Designing a small helical binder for a CYTH domain

How does a small protein hold on to a patch that is oily in the middle and charged around the edge? That is the problem at this site on a CYTH domain-containing protein from Alteromonadaceae. Phenylalanines, leucines and prolines offer nonpolar surface to cover, while nearby acidic side chains and backbone groups need polar partners or access to water. Nothing here is measured in a laboratory: both the structures and the effects on binding are computed predictions.

The target sequence: MRADWEIERKFVVNYLPEGLLETRNPVSVRQGYIAAEGERHVRIRDEGGKYSMTIKQGFGLKRMDTRIMLSAEQFNELWPLTQHMRVEKKRYRIDFFGHRLVLDVFTGHLAPLVLVEVEFDSEVHSRQFLPPDFAELEVTHRREYQNVNLARMGLPDSLAMANAY

The starting binder, 88 residues long: LEFKTNLKMMKKNSPRENIEVLAEDIKEFLGPLEDSPEVKKLIASLKKLQEYVDAKDEDDNDEEEINDIQMYIYLVLEKAKRILKKLQ

The two are predicted to dock like this:
């Protein structure tokens, strides 16, 4: 069991530049929420056959995560509790000029959403980062783009308006 | 479409090499539009990066700074590609 601070900024991906995903195979992710109360969420996740439970605390730029590994049997016993609160996506981890990007291509009821999260070692570096043109729309502080809310409510209305243009 | 510069090459090259190749690409493919506001801004951005790199000297192996410069060059490349794509 481990608790770590997570400093990240989140963006909607406008387009995928040539070579960004070159030769990388994504990891399939399915996740679901057992409890969601205010800023505290209990999530279980199957990430490429690695099973975990995460208690997420906080919202926005800086958040706390507590993670517990699960056996396949434990995951399977808990999975039915996530009904109606699930997300499916393909996850790419990318080194983008020293920045750690986690790019998620959502599938299922959330297609065709693509989000990218940029992970930072400090708040200072996070504030200095300028997003690339392929990911200009920052949604770090937009609750409708939290995975729990995507699971619960589907694609945000703001995304629908962007696609209309 | 035909830019020599691309993400894979940029990861292998130094910032100075990347700026040089990208400047040649912009001149070759966007030269006819050099008077447009978009292309002027693009050329100015690259010139500032060139001046910064030229003013530096090399004993400075700050990897984080090099990565930032390379990222800014890449952003210029992406904008140049989008301008070219609009014209075709």

The binder meets the target with helices 1 and 4. From helix 1, L7 and M10 lie against target F97, and L7 also reaches L20. From helix 4, N67, Q70, M71 and Y74 gather around target F97 and its neighbors, Y72 and L75 meet the loop carrying L130 and P132, and E78 and R82 sit near target Y15. Each step mutates the working design, the best one so far, and is compared with it.

What does K11M do in binder helix 1? Predicted affinity is higher. The lysine only grazes target D95, whereas the methionine rests against F97. Binder L7 also picks up target P17 and F96, and K8 meets target E22, although binder E78 loses its hydrogen bond to Y15. A flexible, uncharged side chain probably suits the edge of this aromatic patch better than a charged one. K11M enters the working design.

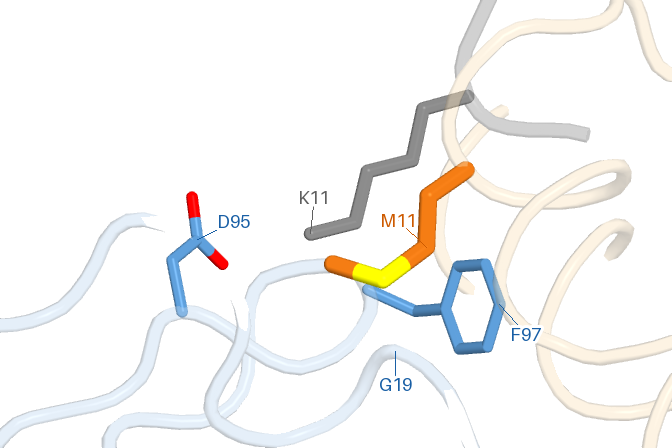
K11M beside target G19, D95 and F97, with the old side chain in gray, the new one in orange and target residues in blue. These views use one predicted model apiece and draw its polar contacts as dashes; the text counts only contacts that most of the models share.

How does Q70E/E78S/R82P fare in helix 4? It is a far poorer predicted binder, with no reliable placement on the target. Before the change, binder Q70 lies on target F97, E78 touches P132 and hydrogen-bonds to the D133 backbone, and R82 forms a salt bridge with D133. The mutations put a charge beside a phenylalanine, shorten a hydrogen-bonding side chain and introduce a proline that could disrupt the helix. Any of these might be responsible, and all are discarded.

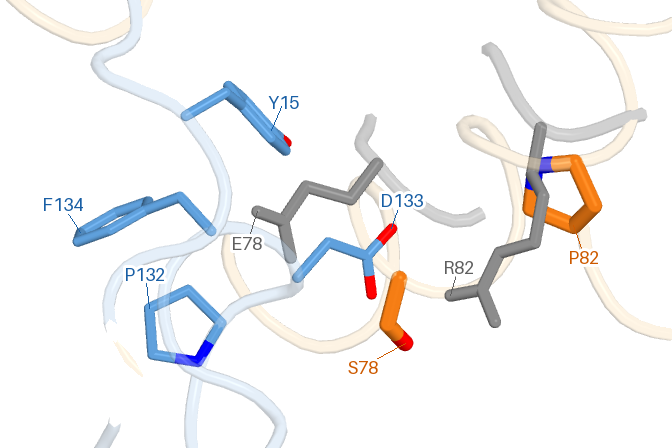
E78S and R82P overlaid on the earlier pose, near target Y15, P132, D133 and F134.

What follows from L75I, also in helix 4? Predicted affinity is essentially unchanged. Leucine and isoleucine both contact target L130. Nearby, binder M71 trades target F97 for F129 and P132, and L7 loses P17. Either nonpolar shape seems acceptable here, and the working design keeps leucine.

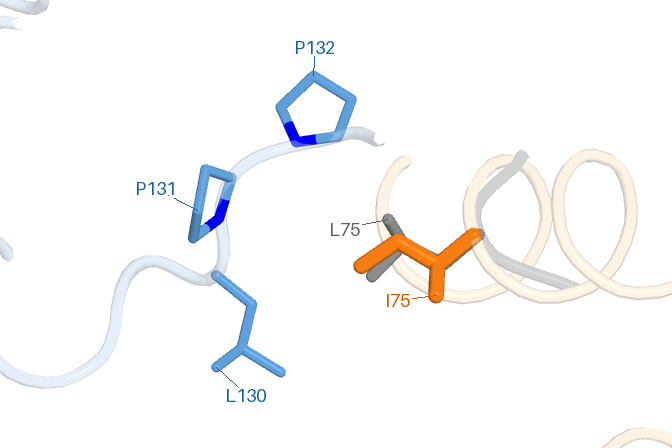
L75I next to target L130, P131 and P132.

What about M71I, one turn earlier in that helix? It is predicted to weaken binding. The methionine sits against target F96 and F97, and the isoleucine keeps both while adding H99 and F129. Binder E64 and D68 also reach target H125, while E78 slips off P132. The added contacts do not explain the decline, though a side chain branched so close to the backbone may fit awkwardly. Methionine stays.

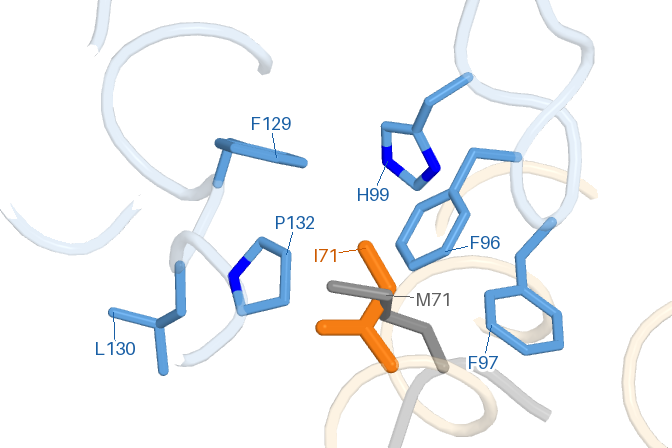
M71I among target F96, F97, H99, F129, L130 and P132.

How does helix 1 respond to L7F? The variant is predicted to bind much more weakly, and its position on the target becomes uncertain. Binder L7 nestles among target P17, L20, F96 and F97. Phenylalanine is also nonpolar, but its rigid ring is probably too bulky for a space that leucine already fills. The mutation is dropped.

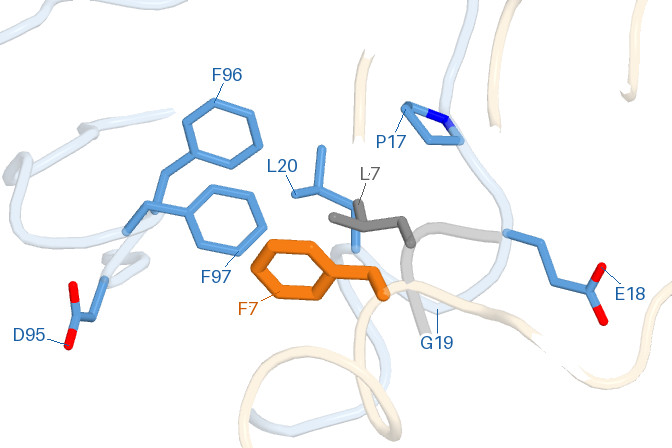
L7F beside target residues P17 to L20 and D95 to F97.

Does V76I in helix 4 make a difference? Predicted binding stays about level. Neither side chain keeps a steady contact with the target, so the extra carbon presumably has little to act on there. The working design retains valine.

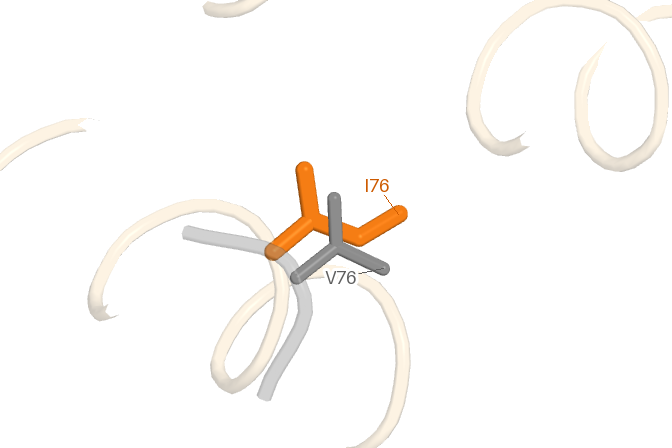
V76I, with no target residue near enough to be drawn.

What happens with E78I, further along helix 4? Predicted affinity is far lower, and no dependable binding arrangement emerges. Binder E78 lies close to the like charge of target D133, which might look like a liability. Yet it also rests on P132 and D133 and hydrogen-bonds to the D133 backbone. Isoleucine removes the repulsion but cannot make that bond, which may matter more. Glutamate stays.

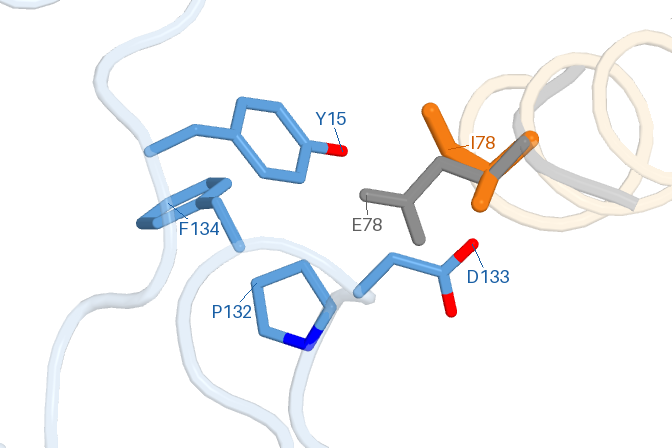
E78I overlaid on the earlier pose, near target Y15, P132, D133 and F134.

What does M71F bring to helix 4? This design is predicted to bind more tightly. The phenylalanine keeps methionine's contacts with target F96 and F97 and extends to H99 and F129. Isoleucine reaches the same residues with the opposite result, so shape is the likely difference: a flat ring may sit more snugly among the target's rings. M71F is carried forward.

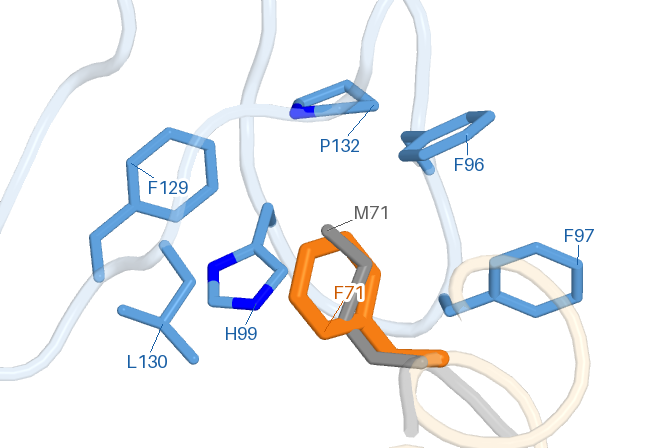
M71F among target F96, F97, H99, F129, L130 and P132.

How does K8L/F71Y/E78R, spanning both contact helices, compare? It is inferior by the score. Binder L8 touches target G19 and L20, giving up the lysine's salt bridge with E22. Y71 keeps target F96 and H99 and hydrogen-bonds to the L130 backbone, but loses F97 and F129. R78 bonds to the P131 backbone in place of glutamate's contacts with P132 and D133, and binder L75 loses P132. The new contacts apparently fail to repay the old, though no single mutation can be blamed. None is kept.

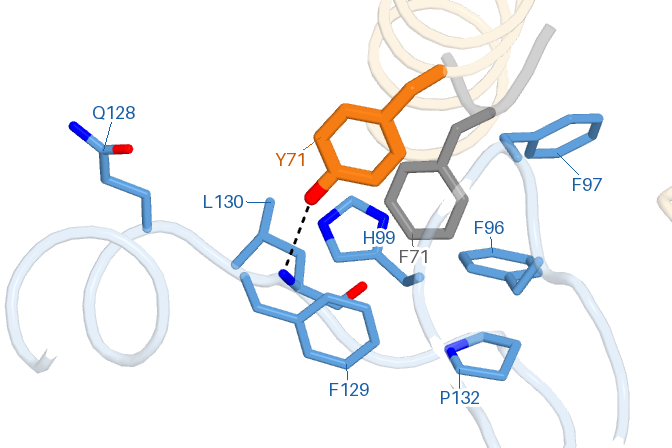
F71Y with target F96, F97, H99, Q128, F129, L130 and P132.

What is the effect of L77Y in helix 4? It is predicted to strengthen binding. Neither residue contacts the target consistently, and the only interface change is that binder M10 loses target F97. The contacts do not account for the gain, which might arise within the binder's own fold. L77Y joins the working design.

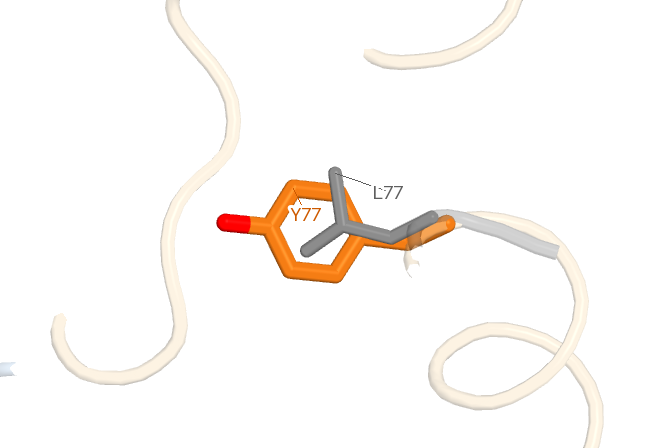
L77Y, with no target residue close enough to show.

What about E78H at the neighboring position? Predicted affinity is much lower, and the binder has no convincing placement. Histidine can form hydrogen bonds, but it is shorter, stiffer and mostly neutral, and probably cannot reproduce glutamate's approach to target P132 and the D133 backbone. Together with E78I, this suggests that relieving the repulsion from D133 is not worth losing that geometry. Glutamate is retained.

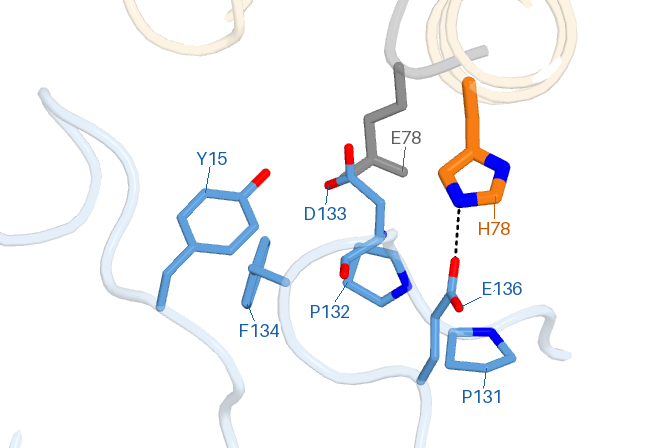
E78H near target Y15, P131, P132, D133, F134 and E136.

What comes of Y52R/D68E/I73V, in helices 3 and 4? The result is a better predicted binder. None of these positions holds a steady target contact before or after, although binder K8 gains packing against target E22. That offers little explanation, and the benefit cannot be assigned to any one mutation. All three pass into the working design.

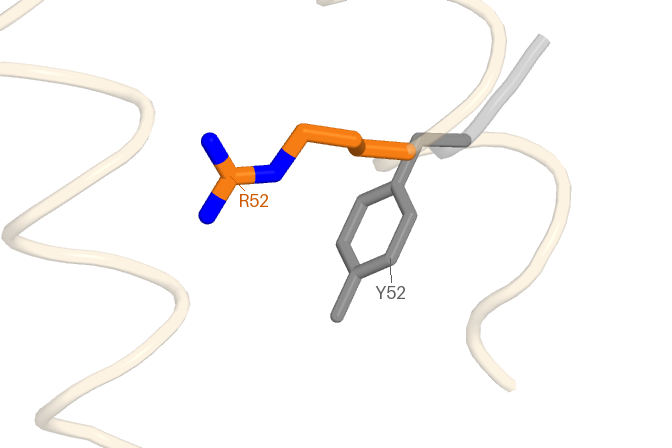
Y52R, with no target residue within drawing range.

How does the design take F71S in helix 4? It is predicted to bind far more weakly, in a shifted pose. The ring's packing against target F96, F97 and F129 disappears, leaving a contact with H99 and a backbone-to-backbone hydrogen bond with F97. Binder L7 leaves target L20 and gains F134, while K8 moves its salt bridge from E22 to E18. Serine is probably too small and polar to hold this aromatic cluster. Phenylalanine stays.

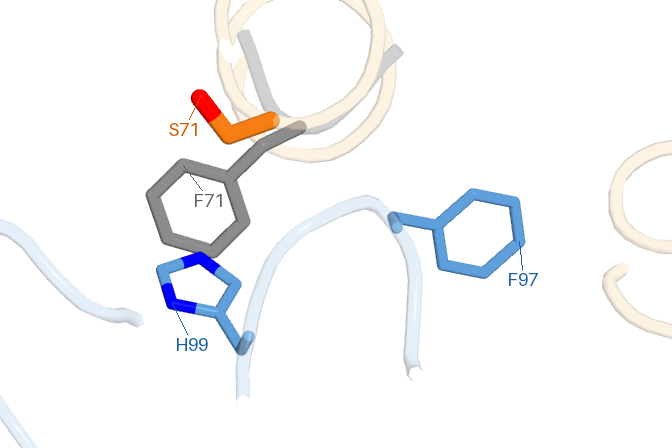
F71S near target F97 and H99, with the earlier binder overlaid on the new pose.

What does Y74R do one turn further on? Predicted affinity is far lower, with no trustworthy model of the complex. Binder Y74 lies against target F96, F97 and F134. Arginine would remove the ring and bring a positive charge among these phenylalanines, a likely mismatch. It is not adopted.

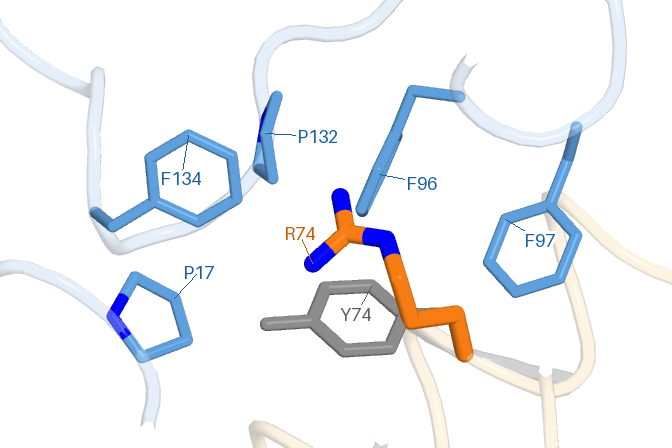
Y74R overlaid on the earlier pose, among target P17, F96, F97, P132 and F134.

Does K79R in helix 4 change anything? The predicted binding is much the same. Both side chains are positive and only brush target D133, so the exchange seems to alter little. Lysine remains.

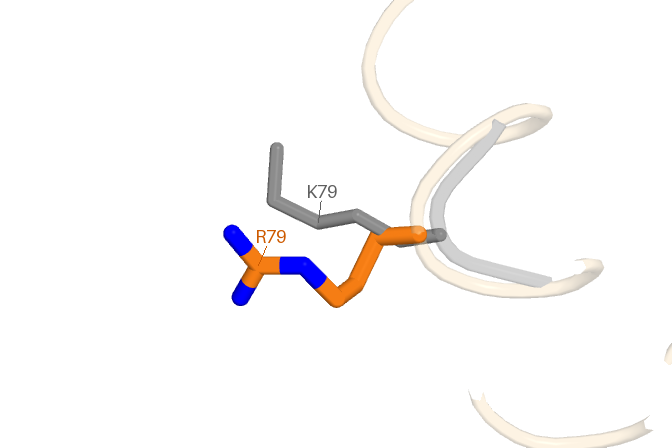
K79R, with no target residue near enough to appear.

The best design overall therefore carries K11M/Y52R/D68E/M71F/I73V/L77Y. Its predicted affinity is far higher than that of the starting binder, and its interface is modelled with confidence.

Its sequence: LEFKTNLKMMMKNSPRENIEVLAEDIKEFLGPLEDSPEVKKLIASLKKLQERVDAKDEDDNDEEEINEIQFYVYLVYEKAKRILKKLQ

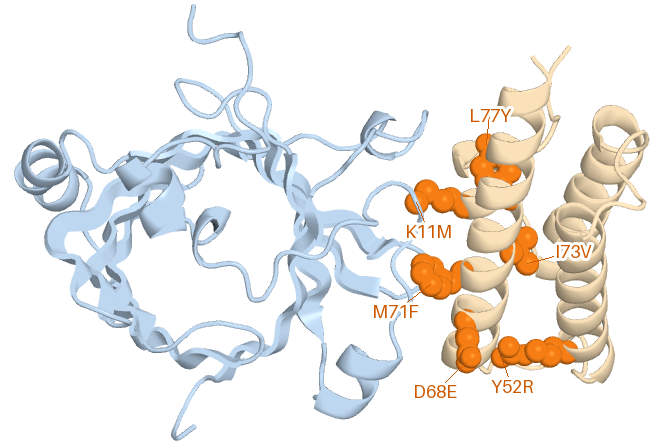
The whole final complex, with the target in pale blue, the binder in pale orange and side chains that differ from the start as orange spheres.

For this target, the predictions favor well-fitted nonpolar cover over F96 and F97. In binder helix 1, that means leucine at 7 and methionine at 11, supported by M10. In helix 4, it means phenylalanine at 71, reaching target H99 and F129, and tyrosine at 74, reaching F134. Binder N67 and Q70 flank target F97, and either leucine or isoleucine at 75 covers L130.

At the rim, the predictions favor glutamate at binder position 78, which in the final model hydrogen-bonds to the backbone of target D133 and F134. Binder K8 and R82 pair with target E22 and D133, though neither is tested alone. The computed results argue against a bulky ring at 7, isoleucine or serine at 71, arginine at 74, and replacing E78 merely because it sits near another acid. They also suggest that positions away from the interface deserve a trial, since some gains appear where contacts give no clear reason.